Q: The target is a carrier domain-containing protein from Pseudoalteromonas luteoviolacea, and the starting design is an 84-residue minibinder.

Target sequence: MINKEQVTDIVYNAICAYLDVERAELSDTSQLEDEWQLDSTEMVCVAVDMEKELGFKLRGLKFSELETISDVINEVLRIADLHEAQERAAEVV

Starting binder sequence: MNLENLSFKGLKKELFKLAELYKDLFIAYAKEKGLSERYIEFAEDVYEKWVGIAEKVSEEELKKEYALLSRKVARILKALEKSQ

In silico complex, binder last:
């Protein structure tokens, strides 16, 4: 089971690695495009790194709707919870 | 090529080449990571946005956009190399 603290670490690590910056330079309110010029193409690269750590695909992640790092964390957590529910349903069948 | 000596038309041409490289690098990244072909269309949309920018901006703004796109190309290239 993945919690918000683990998702937060995964998101920050992926963004920091892509931008080549330290975690202290970022915060939950950091603006992805307006502040860091991280466009939707680049967010695909970030998402691939996150999927590697998560072990599942981030289906339905819509980068155009994500403004801040907090938005990314919340959406990734939502997808993770959905994935876990789908896995439990598959185990019953 | 030294960008300081380029005409406005020449700088637009270099921006188009850089935007095409950005697209091509992202497509290569997508193929390396096994992403669906929908990302090829996505890359074309991004390319068209950069071409549209070149049509709308002043020469000074065009230099800024070129510098930004150069940084994006470097980041995508690093991401592609890391996936090796």
């Amino acid at each position: 089971m993945i919690n918000k603290e683990q998702v937060t670490d995964i998101v920050y690590n992926a963004i920091c690695a892509y931008l080549d910056v330290e975690r202290a330079e970022l915060s939950d309110t950091s603006q992805l495009e307006d502040e860091w010029q991280l466009d939707s193409t680049e967010m695909v690269c970030v998402a691939v790194d996150m999927e590697k750590e998560l072990g599942f695909k981030l289906r339905g992640l819509k980068f155009s709707e994500l403004e801040t790092i907090s938005d990314v964390i919340n959406e990734v957590l939502r997808i993770a919870d959905l994935h876990e529910a789908q896995e439990r349903a598959a185990e019953v069948v | 090529m030294n960008l300081e000596n380029l005409s406005f038309k020449g700088l637009k041409k270099e921006l188009f080449k850089l935007a095409e490289l950005y697209k091509d690098l992202f497509i290569a990244y997508a193929k390396e990571k096994g992403l669906s072909e929908r990302y090829i269309e996505f890359a074309e949309d991004v390319y068209e946005k950069w071409v549209g920018i070149a049509e709308k901006v002043s020469e000074e703004e065009l230099k800024k956009e070129y510098a930004l796109l150069s940084r994006k190309v470097a980041r995508i290239l690093k991401a592609l190399e890391k996936s090796q």

How does the binder sit?

A: Its three helices all reach the target. From helix 1, Y22 hydrogen-bonds to target D39, while F26, Y29 and K33 cover a patch formed by target T41, V44, C45 and V48. From helix 2, Y39 rests on target V44, and F42 on target S40 and T41. From helix 3, L68 lies against target Q37, and K72, R75 and K82 form salt bridges with the target's acidic side chains.

These structures and all effects on binding are a prediction model's presumably reasonable guesses, and none is a measurement.

Q: The first candidate carries R75→M and K78→Y, both in binder helix 3. How does it fare?

A: The pair is expected to reduce affinity. R75 lies against target Y18 and L19 and pairs with target E42, whereas uncharged methionine keeps only Y18. K78 grazes target A17 and D20, and tyrosine finds no lasting partner. The lost salt bridge is a plausible cause, though the two mutations are not separated.

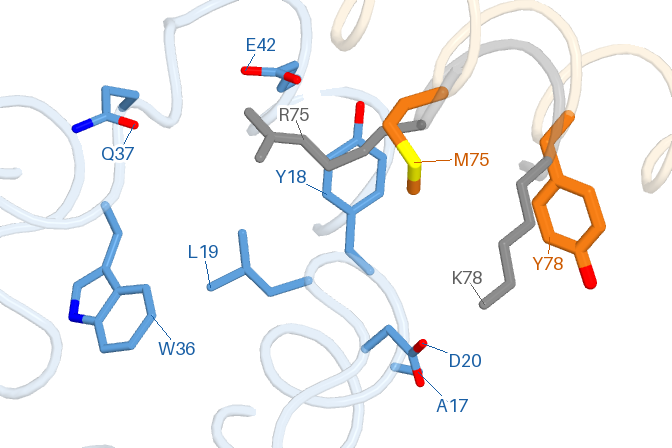
R75→M and K78→Y near target Y18, L19, D20 and E42, with old side chains in gray, new ones in orange and target residues in blue. Only one of the repeated predictions is pictured each time, with dashes for its possible hydrogen bonds; the text goes by what most predictions agree on, which may be fewer bonds.

Q: What about K23→V in helix 1?

A: A large reduction in affinity is expected. Neither side chain holds a contact with the target. Elsewhere, binder I76 gains target C45 and binder K82 loses its salt bridge to target D49. Valine's poor fit to helices might matter, but the contacts leave the size of the drop unexplained.

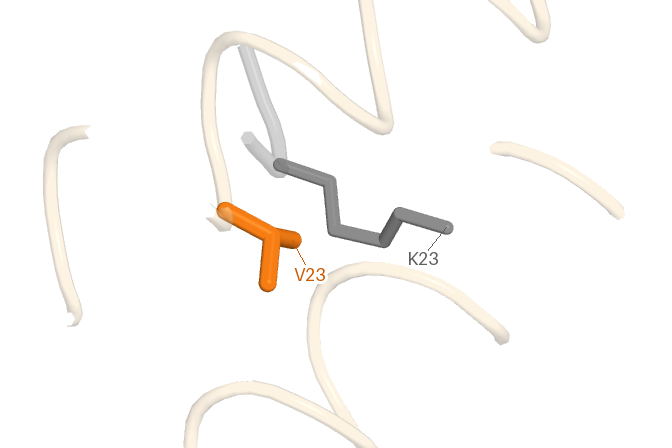
K23→V, with no target residue near enough to draw.

Q: And M1→N at the binder's N-terminus, with A67→V in helix 3?

A: Predicted affinity is about the same. Neither position engages the target before or after, and the starting design remains the baseline.

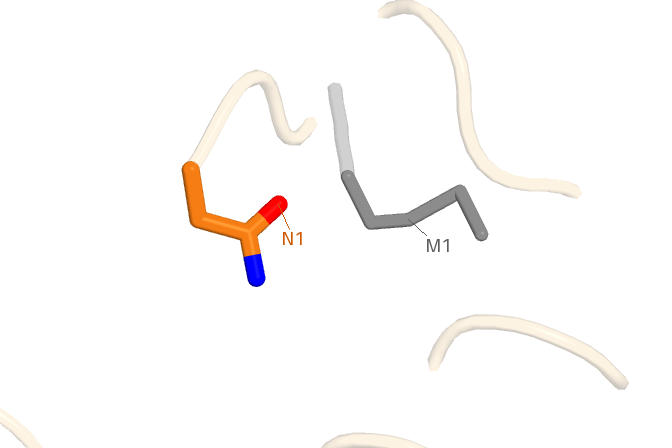
M1→N, with the old binder overlaid on the new pose and no target residue close enough to show.

Q: What does L35→Y do, in the loop after helix 1?

A: It is expected to reduce affinity. Leucine only brushes target V44 and V48, while the larger tyrosine packs against target V48, E51 and K57. Binder Y29 and K33 gain polar contacts with target D49, but binder Y22 loses target D39 and binder K82 loses D49. The ring may win its extra surface by unsettling other contacts.

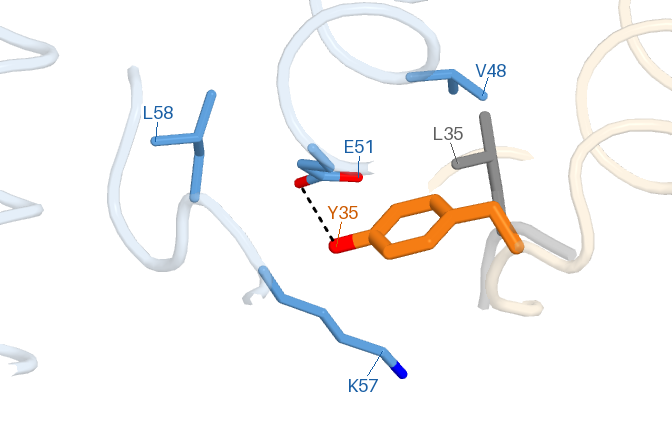
L35→Y beside target V48, E51, K57 and L58, with the old binder overlaid on the new pose.

Q: How does Y39→V in helix 2 compare?

A: Affinity is expected to stay roughly level. The short valine hardly reaches target V44, where tyrosine packs, so that ring seems dispensable. Binder K82 also loses target D49, suggesting this salt bridge counts for little alone.

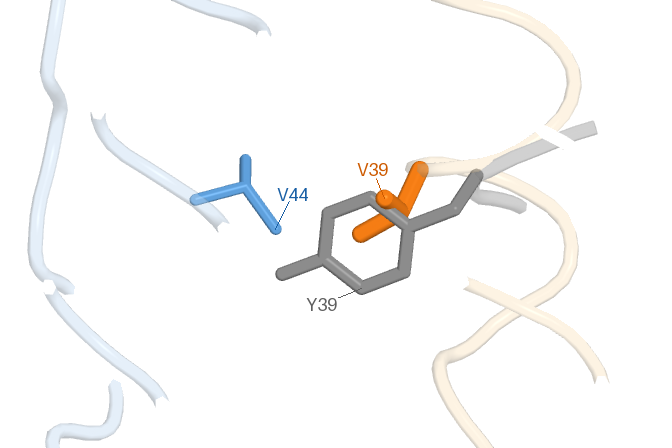
Y39→V beside target V44.

Q: What happens with K72→A in helix 3?

A: This is expected to reduce affinity sharply. Lysine bridges target D39 and E42 and hydrogen-bonds to the backbone of target Q37. Alanine keeps only some packing on E42. The pose shifts, with binder Y22 leaving target D39 and binder F26 leaving target T41. A positive charge between the two acids appears to hold the binder in register.

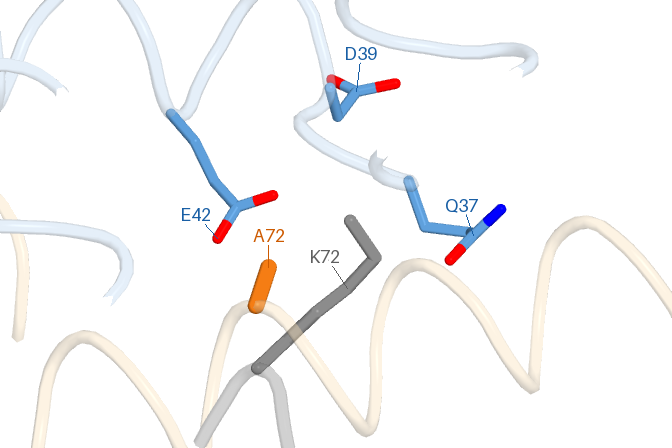
K72→A with target Q37, D39 and E42.

Q: Suppose Y39→V is combined with R75→F in helix 3?

A: Expected affinity falls steeply. The model cannot place the binder reliably, so there are no new contacts to read. Since Y39→V alone is neutral, suspicion falls on phenylalanine, which cannot replace arginine's salt bridge to target E42.

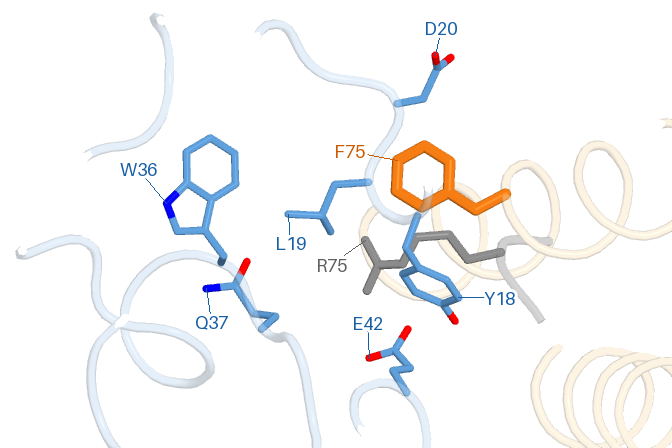
R75→F near target Y18, L19, W36 and E42.

Q: What about Y39→L in helix 2 with L68→H in helix 3?

A: Together they are expected to reduce affinity. Leucine still packs on target V44 and histidine on target Q37, as their predecessors do, so the contacts offer no explanation.

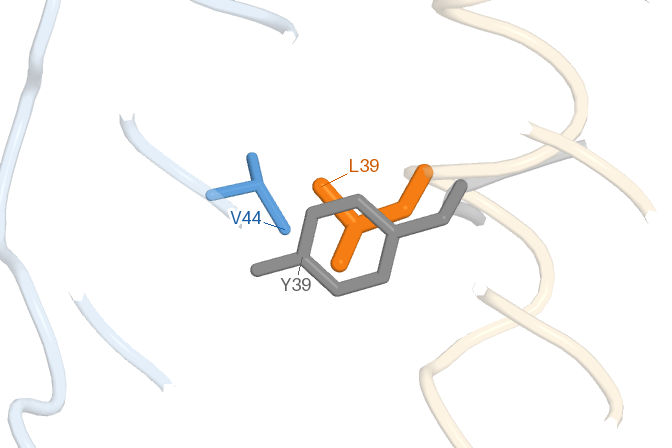
Y39→L, from the paired candidate, beside target V44.

Q: And Y39→L alone?

A: Here the expected reduction in affinity is large, although contact with target V44 persists. The comparison suggests that L68→H softens the loss in the paired candidate. Why leucine is costly where valine is tolerated is unclear.

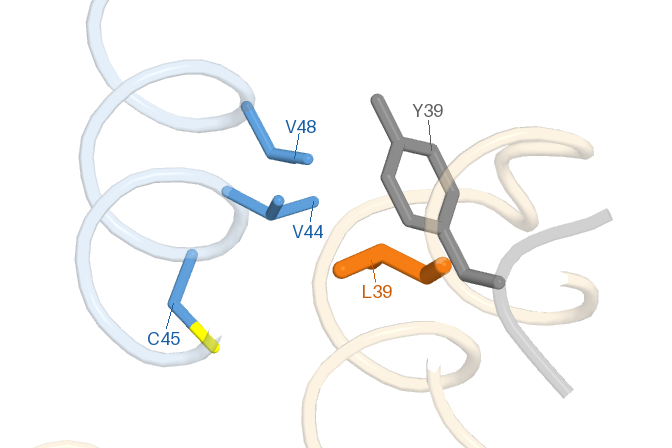
Y39→L near target V44, C45 and V48, with the old binder overlaid on the new pose.

Q: How does R75→W fare in helix 3?

A: Tryptophan is expected to reduce affinity greatly, and no dependable pose emerges. Like methionine and phenylalanine, it offers nonpolar surface without a charge. Arginine probably suits this spot because its long chain lies on target Y18 and L19 while its tip pairs with target E42.

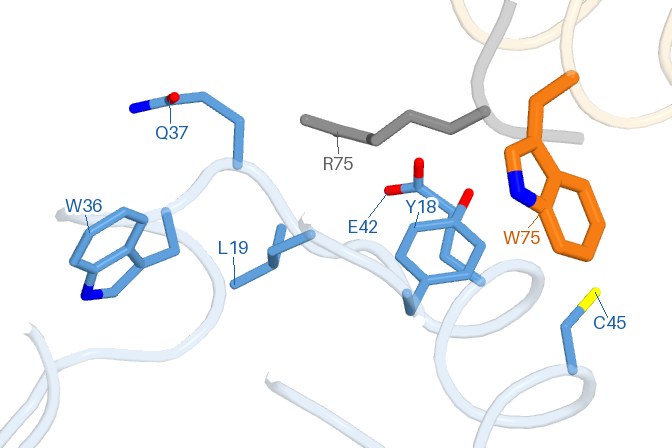
R75→W among target Y18, L19, W36 and E42.

Q: What comes of F42→S in helix 2 with L68→I in helix 3?

A: This candidate is expected to enhance affinity, and it becomes the baseline. Serine gives up phenylalanine's packing on target S40 and T41, while isoleucine keeps the contact with target Q37. The ring may sit poorly on those small polar residues, or isoleucine may fit better, but neither mutation can be credited separately.

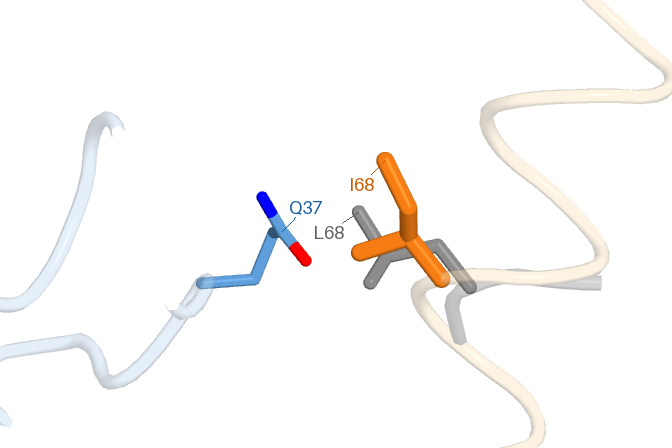
L68→I beside target Q37.

Q: On that baseline, what does A79→S in helix 3 do?

A: Little change in affinity is expected, and it is not kept. Alanine skims target Y18, and serine skims both Y18 and C45. Either small side chain seems to fit.

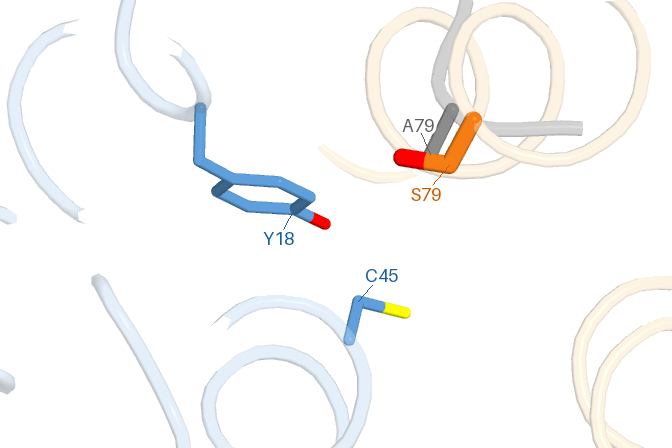
A79→S near target Y18 and C45.

Q: And V46→I in helix 2?

A: An enhancement in affinity is expected, so I46 joins S42 and I68 in the baseline. Both valine and isoleucine just brush target T41, and the contacts do not account for the gain. The extra carbon might improve packing within the binder.

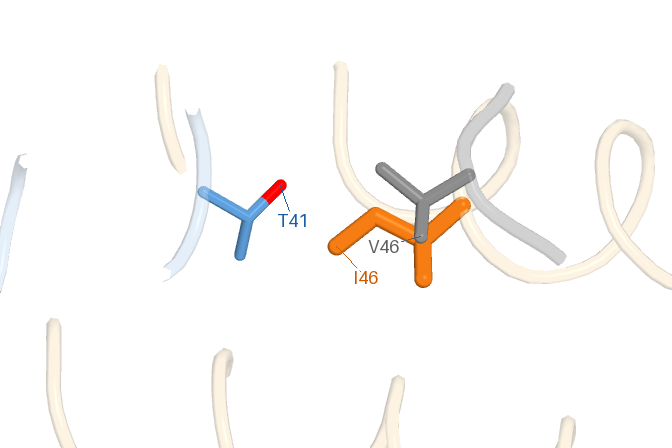
V46→I near target T41.

Q: What is the effect of K78→R in helix 3?

A: Affinity is expected to be essentially unchanged, and the baseline stands. Where lysine only grazes the target, arginine hydrogen-bonds to the backbone of target Y18 and packs on target D20. Binder I76 and A79 also settle against Y18. Such contacts at the rim may do little more than replace contacts with water.

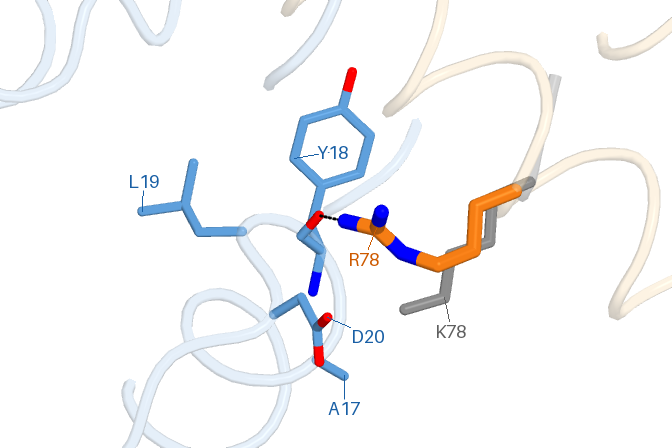
K78→R near target A17, Y18, L19 and D20.

Q: How about L35→M in the loop with A79→G in helix 3?

A: They are expected to reduce affinity substantially. Methionine packs more fully on target V44 and V48, while glycine loses the light touch on target Y18. Despite a few gains elsewhere, binder Y22 loses target D39, and binder Y29 loses target V48 and its hydrogen bond to the backbone of target C45. Glycine may loosen the helix, or methionine may displace Y29.

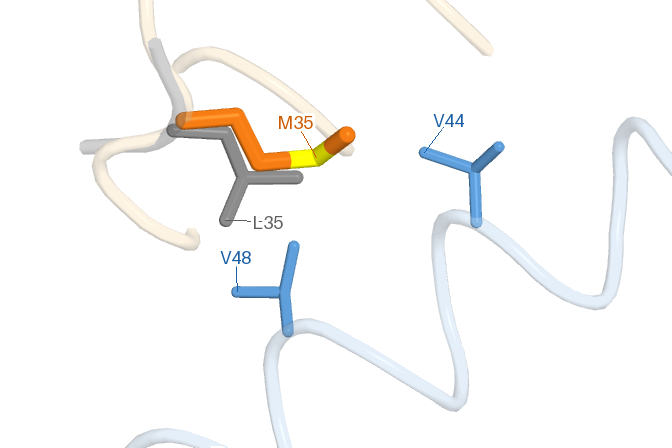
L35→M beside target V44 and V48, with the old binder overlaid on the new pose.

Q: What about Y39→H in helix 2 with K72→Y in helix 3?

A: Much lower affinity is expected, and the binder's placement becomes uncertain. Tyrosine, like alanine, removes the charge that pairs with target D39 and E42. That is a likely cause, though histidine in place of the ring on target V44 could contribute.

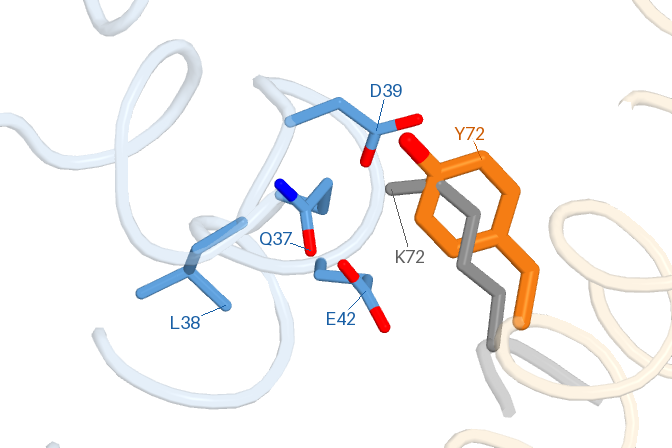
K72→Y with target Q37, L38, D39 and E42.

Q: And Y29→L in helix 1 with I68→S in helix 3?

A: The pair is expected to reduce affinity by a wide margin. Leucine still touches target C45, but lacks tyrosine's hydrogen bond to that residue's backbone and its reach to target V48. Serine scarcely meets target Q37, and binder F26 trades target V44 for E42. Both mutations shrink a packing side chain, so either could be responsible.

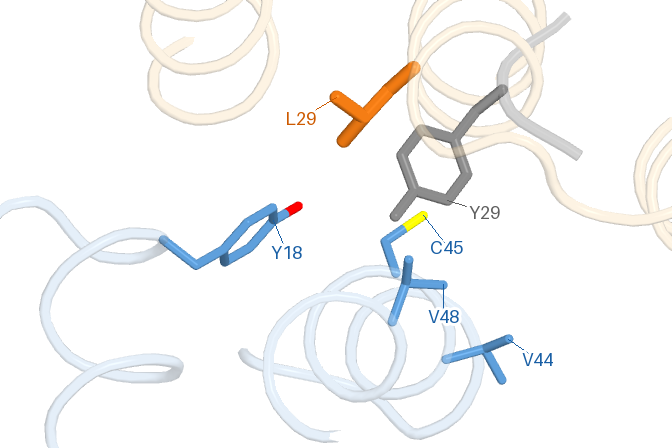
Y29→L near target Y18, V44, C45 and V48.

Q: What does K33→E do in helix 1?

A: The charge reversal is expected to enhance affinity, and it is kept. Lysine packs on target V48 but sits close to the positive target K52. Glutamate preserves the packing and turns that likely repulsion into a salt bridge. Binder L35 now packs on V48 and binder K82 pairs with target D49, though binder Y29 loses its hydrogen bond to target C45.

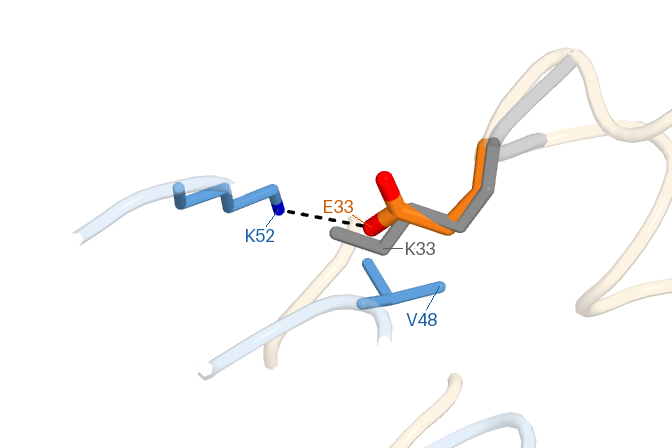
K33→E with target V48 and K52.

Q: Which design comes out best overall?

A: The one carrying K33→E, F42→S, V46→I and L68→I. It is expected to enhance affinity greatly over the start, and its interface is modelled with confidence, including a salt bridge from binder K49 to target E33.

Final binder sequence: MNLENLSFKGLKKELFKLAELYKDLFIAYAKEEGLSERYIESAEDIYEKWVGIAEKVSEEELKKEYAILSRKVARILKALEKSQ

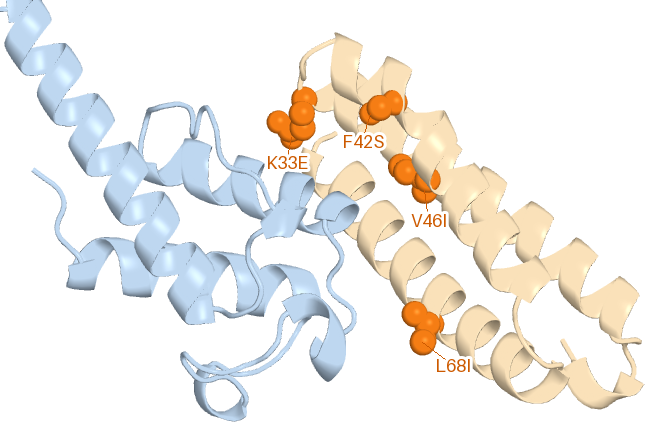
The final complex, with the target in pale blue, the binder in pale orange and the side chains that differ from the start as orange spheres.

Q: What does this target want from a binder?

A: The predictions favor matched charges around a largely nonpolar patch. Binder K72 supplies a positive charge between target D39 and E42, and binder R75 combines a charge for E42 with a long chain against target Y18 and L19. Every candidate that neutralizes either has lower predicted affinity. At binder position 33, facing target K52, glutamate is favored over lysine.

The patch of target T41, V44, C45 and V48 is covered by aromatic binder F26 and Y29, with L35 at its edge. Binder Y22 offers a hydroxyl to target D39, and binder I68 packs on target Q37. Isoleucine is favored at binder position 46, and serine at 42 in combination with I68.

The predictions argue against valine at binder position 23, tyrosine at 35 and leucine at 39, and against pairing L35→M with A79→G or Y29→L with I68→S. They also caution against adding contacts for their own sake: extra packing at the rim brings no expected gain here, whereas replacing a like charge with an opposite one does.